Editing a nanobody against an OmpR/PhoB-type domain

The target is an OmpR/PhoB-type domain-containing protein from an unclassified Pseudomonas, and the sequence used may be just one domain of it.

Target sequence: MDKTTHLNHIENPLTTYFFKRKNRTLTNKNQCVKISLTKTEFKILELFIIEHRRFITNQELIKHLEKDSENYKGLCMCFSRFQKKFEKYSHGEKLFRAVRNRGYYLIQNIEPLIETIENQLNL

Starting nanobody (VHH): QVQLVESGGGSVQAGGSLRLSCAASGYTILLHSMAWFRQAPGKGDERVAVIYIFFERTNYADSVKGRFTISQDNAKNTVYLQMNSLKPEDTALYYCASLKYTIGSGDYTNWGQGTQVTVSS

Computed backbone of the complex, before any changes:
Amino acid sequence: MDKTTHLNHIENPLTTYFFKRKNRTLTNKNQCVKISLTKTEFKILELFIIEHRRFITNQELIKHLEKDSENYKGLCMCFSRFQKKFEKYSHGEKLFRAVRNRGYYLIQNIEPLIETIENQLNL
Amino acid sequence: QVQLVESGGGSVQAGGSLRLSCAASGYTILLHSMAWFRQAPGKGDERVAVIYIFFERTNYADSVKGRFTISQDNAKNTVYLQMNSLKPEDTALYYCASLKYTIGSGDYTNWGQGTQVTVSS
């Protein structure tokens, strides 16, 4: 808590996105945005949610993705691709802020959503 | 009212097994991480197991890996702790806690009263 407290403070208006497990998607409240997540993108958001933190280090992310921290060099590209996808479907909103050589800051509010039987049939 | 109620504690000999239950009422465990903590006399609290039900992931303290298993029954809104190969050092008050998924704050907000586990040598 203490070592990330100032990194978790944000004053900008936040959009709430709902994280749906069954279809691996993000949607916003009015459902104008529907973004399909790859397995890797799902695991990235999973870590932010289960750790209850907006800032996650490169090392923590690599470990959670089950990669060899000494040999894995794809983290930056993965976040860049995920960010570009998010910007495309959210009409220019940012999902992450890179903290050079340290990790990534999650900008948006992400909340898990329990899907009803009707929602499960539609998805 | 939001409530967590543990059961299944008791006394066993070393090498034995026990299964603890934590029944939640007033909310669904599906949107919470659920954890088992233990407190032995003269020691601080230790989180021994956590289940992230929405994500289908678990984590264990090193001291219990391979011996304890956390699980759930979503229809009964209940989590379990299966404790095998029990040792005298596992003697403690075991209690469950829950935390709603919220980014930026990580303190457990609901706590049970606990159930005593005593392991004799």

The site spans a helical stretch including target Phe42, Glu46, Ile49 and Ile50, the following loop of His52, Arg53 and Arg54, and strand and loop residues including Phe19, Arg21, Leu106, Ile110, Pro112 and Ile114. Numbering is sequential along each chain, not by an antibody scheme. All structures and outcomes here are computed, not measured, and real binding may differ. Each mutant is made from, and compared with, the best design so far, called the template.

The first mutant changes binder Tyr52 to Gln in CDR2, and it ranks far worse. The tyrosine rests against target Ile50, whereas with glutamine no reliable binding arrangement emerges. Losing the ring's cover over a hydrophobic side chain may be costly in this setting. The starting design remains the template.

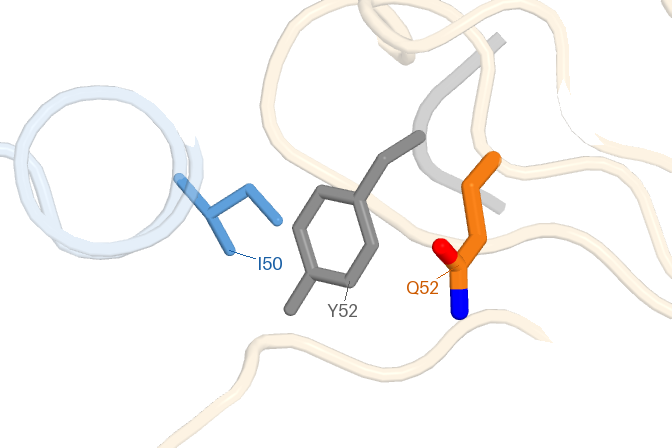
Binder Tyr52 to Gln beside target Ile50, with the old side chain in gray, the new one in orange and target residues in blue. Here and below, any dashes link polar atoms that lie close in one sampled model; the discussion ignores those that don't recur across predictions.

Changing Leu30 to Phe in CDR1 leaves the ranking about level. Both side chains lie against target Ile114, so the larger ring seems to supply the same nonpolar contact and little more. Leu30 stays.

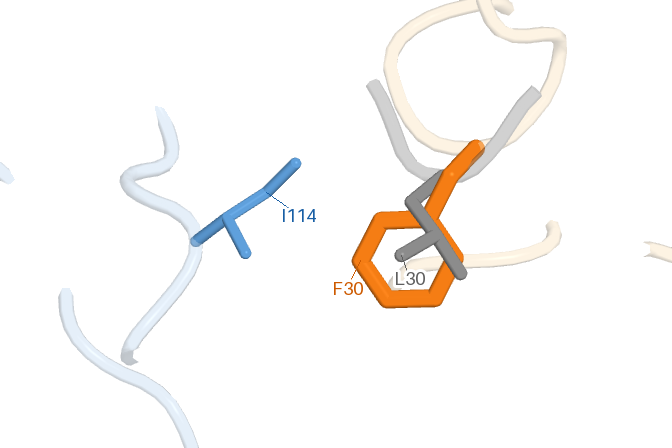
Leu30 to Phe, with target Ile114.

The next mutant combines Leu30 to Thr with three CDR3 edits, Tyr101 to Val, Ile103 to Leu and Asp107 to Ser, and comes out far behind in the prediction. In the template, Leu30 meets target Ile114, Tyr101 covers target Ile49 and Pro112, and Ile103 nestles among target Ile49, Arg53, Arg54, Leu106 and Ile110. Asp107 has no lasting contact. The mutant cannot be placed with confidence, perhaps because several hydrophobic contacts shrink or change shape at once. No single edit can be blamed, and none is kept.

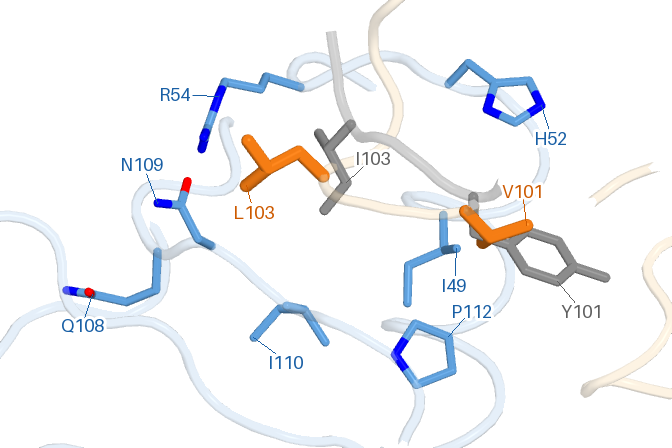
Ile103 to Leu and Tyr101 to Val, with target residues including Ile49, Arg54, Ile110 and Pro112.

With Ser33 to Thr in CDR1, plus Tyr52 to Gln, Phe54 to Tyr and Glu56 to Gly in CDR2, the modelled interface improves. Ser33 only grazes target His52, while Thr33 leans on it and forms a hydrogen bond. Gln52 keeps contact with target Ile50 and hydrogen-bonds to its backbone. Tyr54 retains the ring contacts with target Phe19, Arg21 and Pro112 and adds a hydrogen bond to the Arg21 backbone. Gly56 gives up a salt bridge to Arg21. Elsewhere, binder Arg57 reaches target Ile50 and binder Tyr101 reaches target His52, while binder Thr102 loses its backbone hydrogen bond to that histidine.

The new polar contacts plausibly outweigh the losses, but the credit belongs to the group. Gln52 fares badly alone, so its effect evidently depends on the accompanying edits. All four pass into the new template.

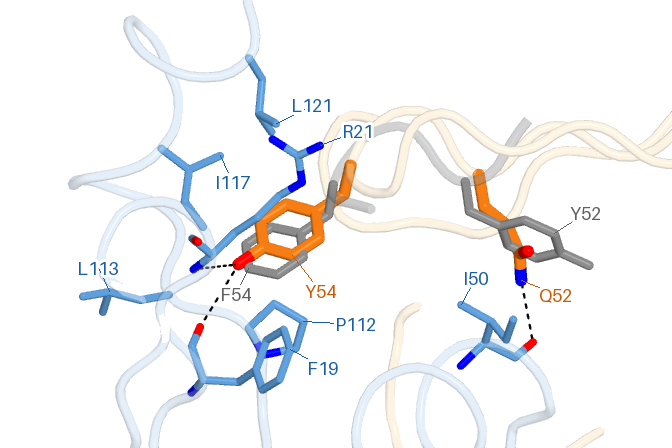
Phe54 to Tyr and Tyr52 to Gln, with target residues including Phe19, Arg21, Ile50 and Pro112.

Leu31 to Val, Tyr54 to Leu, Arg57 to Pro and Lys100 to Arg together make a mutant that ranks far worse. In the template, Leu31 sits on target Pro112 and Ile114, Tyr54 provides its ring contacts and hydrogen bonds, Arg57 meets target Ile50, and Lys100 brushes target His52. The prediction now finds no dependable complex. Removing the ring or stiffening CDR2 with proline could be responsible, though the edits cannot be separated. The template is unchanged.

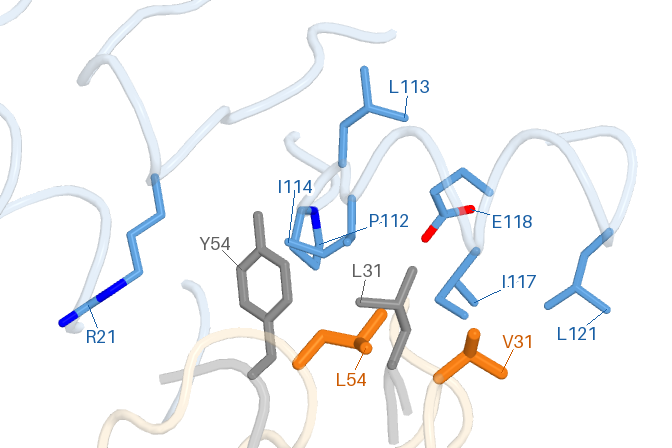
Tyr54 to Leu and Leu31 to Val, with target residues including Arg21, Pro112, Leu113 and Ile114.

When Gly106 goes to Thr in CDR3, predicted affinity rises. The glycine only skims target His52. Threonine extends that light contact to target Glu51 and Arg53, and binder Thr102 regains its backbone hydrogen bond to the histidine. The direct contacts are faint, so the benefit may come from steadying a flexible loop. Thr106 joins the template.

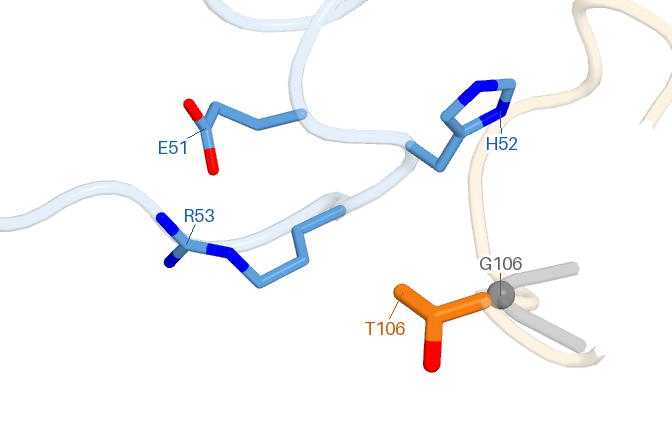
Gly106 to Thr, with target Glu51, His52 and Arg53.

At the same position, Thr106 to Glu comes out far behind in the prediction. The threonine's light contacts with target Glu51, His52 and Arg53 give way to an uncertain placement of the whole nanobody. A longer, negative side chain may be crowded here or repelled by Glu51. Threonine is retained.

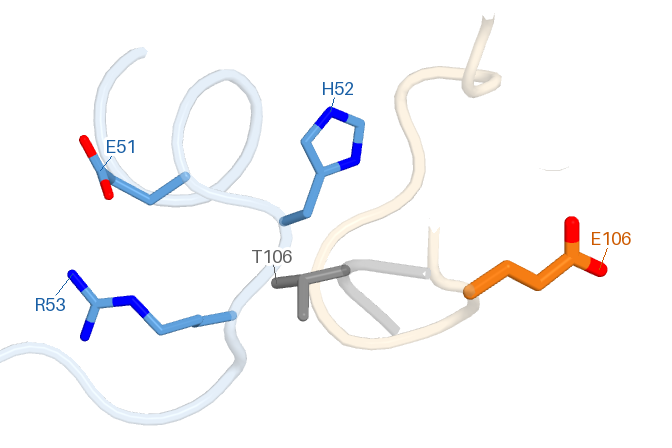
Thr106 to Glu, laid onto the earlier design's pose, with target Glu51, His52 and Arg53.

Replacing Phe55 with Leu in CDR2 makes the modelled interface deteriorate sharply. The phenyl ring lies against target Phe19, Glu46, Ile49 and Ile50, and the leucine mutant has no trustworthy docked position. Leucine is also hydrophobic, so the ring's size and flat shape probably matter. Phe55 stays.

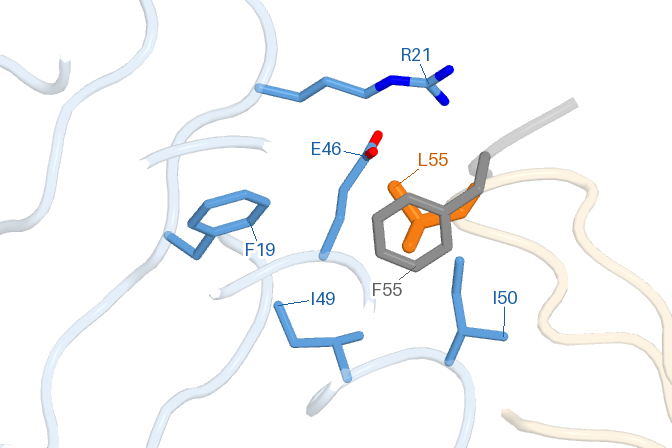
Phe55 to Leu, with target Phe19, Arg21, Glu46, Ile49 and Ile50.

Ile53 to Thr, also in CDR2, ranks better. The isoleucine has no persistent target contact, and the threonine only just reaches target Arg21. Around it, binder Phe55 gains contact with target Phe42, and binder Arg57 shifts from target Ile50 to Glu46, also nearing the like charge of target Lys43. The hydrogen bonds from binder Gln52 to the Ile50 backbone and from binder Thr102 to target His52 disappear. These mixed changes do not clearly explain the gain, which may reflect a resettling of CDR2. The mutant becomes the template.

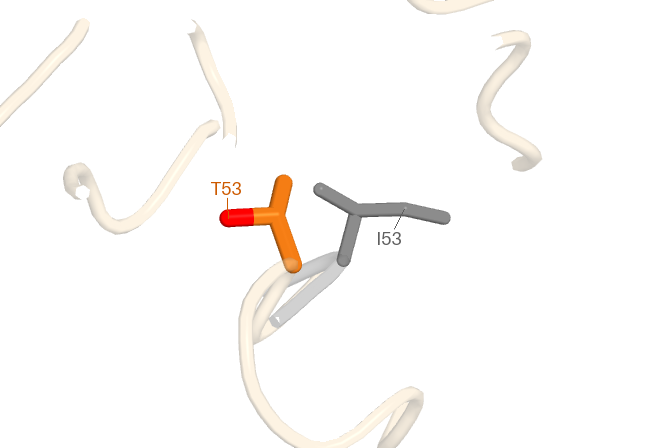
Ile53 to Thr, with no target residue close enough to be drawn.

With Tyr54 changed to Arg, predicted affinity falls steeply. The template's tyrosine fits against target Phe19, Arg21, Pro112, Leu113 and Ile114, and hydrogen-bonds to the backbones of Phe19, Arg21 and Leu113. With arginine, the complex is no longer convincingly predicted. A flexible, positive side chain likely suits neither the nonpolar surface nor the neighboring Arg21. Tyr54 is kept.

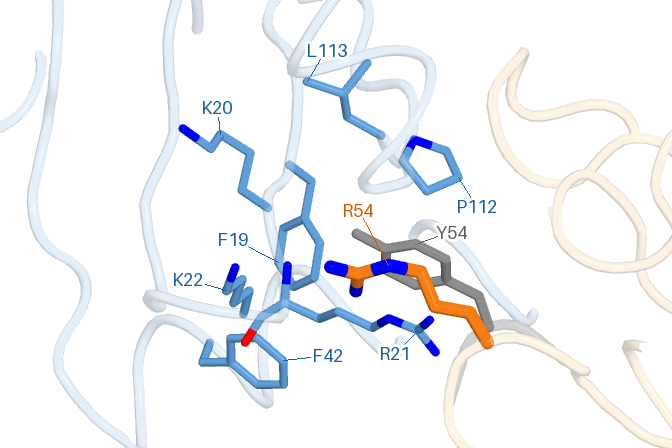
Tyr54 to Arg, laid onto the earlier design's pose, with target residues including Phe19, Arg21, Pro112 and Leu113.

The modelled interaction gets weaker with Ile103 to Thr in CDR3. Isoleucine fills a pocket formed by target Phe48, Ile49, Arg53, Arg54, Leu106 and Ile110. Threonine reaches only Arg54 and Leu106, although it hydrogen-bonds to Arg54. Among smaller shifts, binder Thr33 settles against target His52 and binder Arg57 leaves target Lys43 and His64. The new hydrogen bond apparently cannot repay the lost hydrophobic burial, and Ile103 remains.

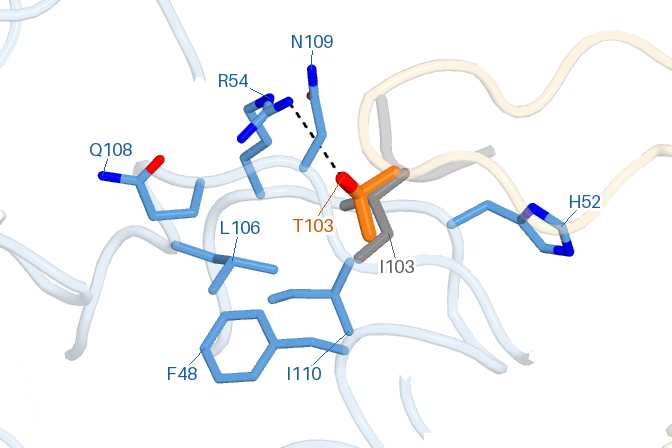
Ile103 to Thr, with target residues including Phe48, Arg54, Leu106 and Ile110.

Phe55 to Ile ranks far worse. Isoleucine holds on to target Glu46 and Ile50 but loses the ring's contacts with Phe19, Phe42 and Ile49. Binder Tyr54 and Tyr101 now contact target Ile50, and Tyr54 loses its hydrogen bonds to the target backbone at Phe19, Arg21 and Leu113. Taken with the leucine mutant, this suggests that the ring fills the hollow and helps position its neighbor. The template keeps Phe55.

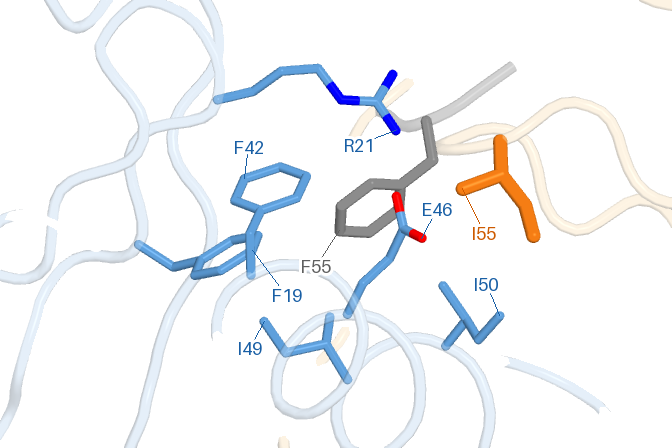
Phe55 to Ile, with target Phe19, Arg21, Phe42, Glu46, Ile49 and Ile50.

Leu99 to Arg in CDR3 comes out behind in the prediction. Both side chains rest on target His52. Arginine adds a hydrogen bond to it, and the backbone of binder Ser105 gains one too, so the contacts alone do not account for the decline. Partly burying a charge may cost more than these bonds return. Leu99 stays.

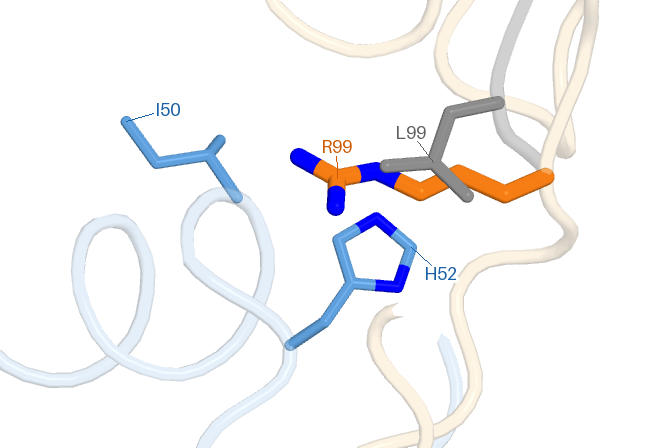
Leu99 to Arg, with target Ile50 and His52.

Thr102 to Asn in CDR3 leaves the modelled interface essentially as it was. Either residue makes only glancing contact with target His52, so this side chain probably contributes little. The edit is not carried forward.

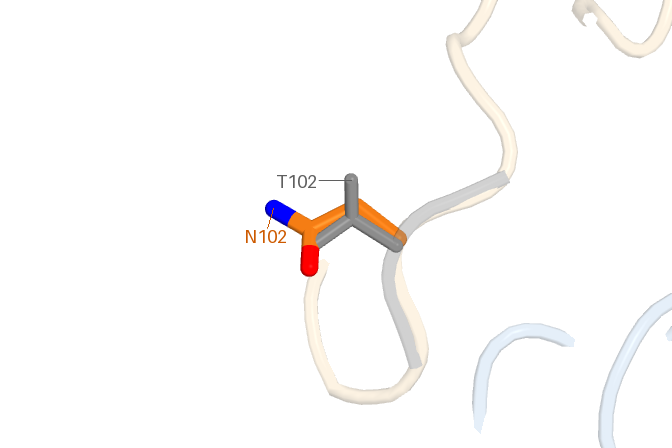
Thr102 to Asn, with no target residue near enough to be drawn.

A mutant carrying Arg57 to Tyr, Leu99 to Ser, Thr102 to Ser and Thr106 to Ser ranks far worse. In the template, Arg57 lies along target Glu46 and His64 and forms a salt bridge with Glu46, despite nearby Lys43. Leu99 and Thr106 press against target His52, with Thr102 at its fringe. No credible complex is predicted for the mutant. Losing the salt bridge and thinning the cover around the histidine could both contribute, and all four edits are dropped.

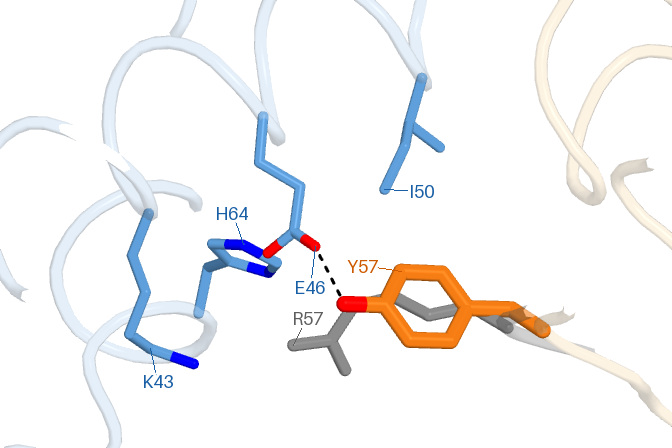
Arg57 to Tyr, with target Lys43, Glu46, Ile50 and His64.

On changing Thr33 to Leu in CDR1, the modelled interaction gets much weaker. Threonine hydrogen-bonds to target His52, whereas the leucine mutant finds no well-defined position on the target. Leucine lacks the hydroxyl and may be too bulky beside the histidine. Thr33 is retained.

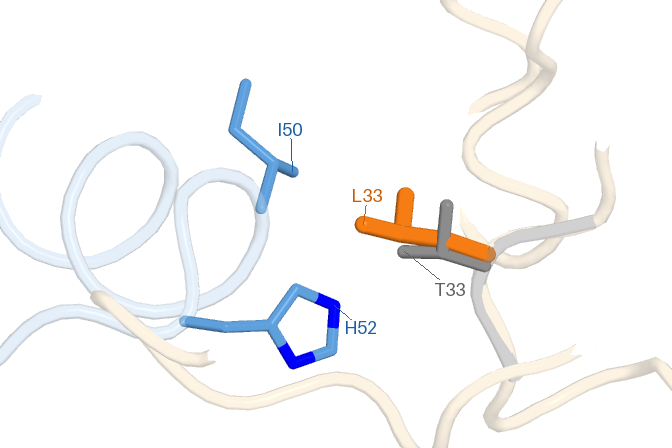
Thr33 to Leu, laid onto the earlier design's pose, with target Ile50 and His52.

The best design overall carries Ser33 to Thr, Tyr52 to Gln, Ile53 to Thr, Phe54 to Tyr, Glu56 to Gly and Gly106 to Thr. It ranks far better than the start, and its interface is predicted with confidence.

Final nanobody: QVQLVESGGGSVQAGGSLRLSCAASGYTILLHTMAWFRQAPGKGDERVAVIQTYFGRTNYADSVKGRFTISQDNAKNTVYLQMNSLKPEDTALYYCASLKYTIGSTDYTNWGQGTQVTVSS

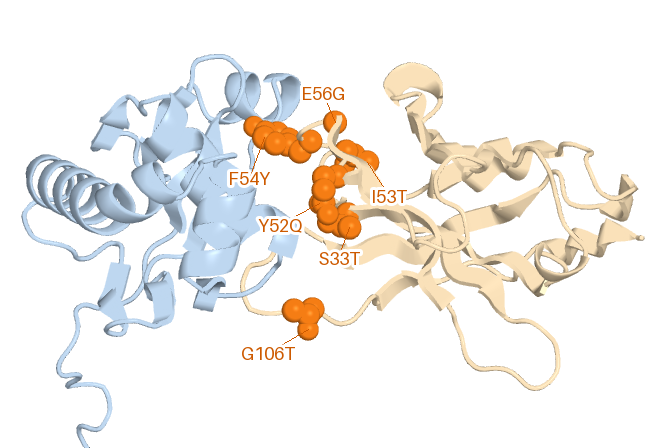
The whole final complex, with the target in pale blue, the binder in pale orange and side chains that differ from the start as orange spheres.

Against this target, the predictions favor two aromatic residues in CDR2: Phe55 in the hollow lined by target Phe19, Phe42, Ile49 and Ile50, and Tyr54 between target Arg21 and Pro112, where it can also hydrogen-bond to the backbone. They favor hydrophobic Ile103 in the pocket by target Phe48, Leu106 and Ile110. Around target His52 they favor small, polar Thr33 and Thr106 with nonpolar Leu99, while binder Gly104 and Ser105 bond to the histidine through the backbone. Thr53 is preferred to isoleucine, apparently indirectly. Binder Leu31 and Tyr101 over target Pro112, and binder Arg57 paired with target Glu46, look worth keeping, though none is tested alone. Binder positions 30 and 102 tolerate Phe and Asn, respectively.

The predictions disfavor aliphatic replacements at binder position 55, arginine at 54 or 99, glutamate at 106, leucine at 33, threonine at 103, and Gln52 without its accompanying edits. An extra hydrogen bond is not expected to help where it comes at the price of a well-filled hydrophobic pocket.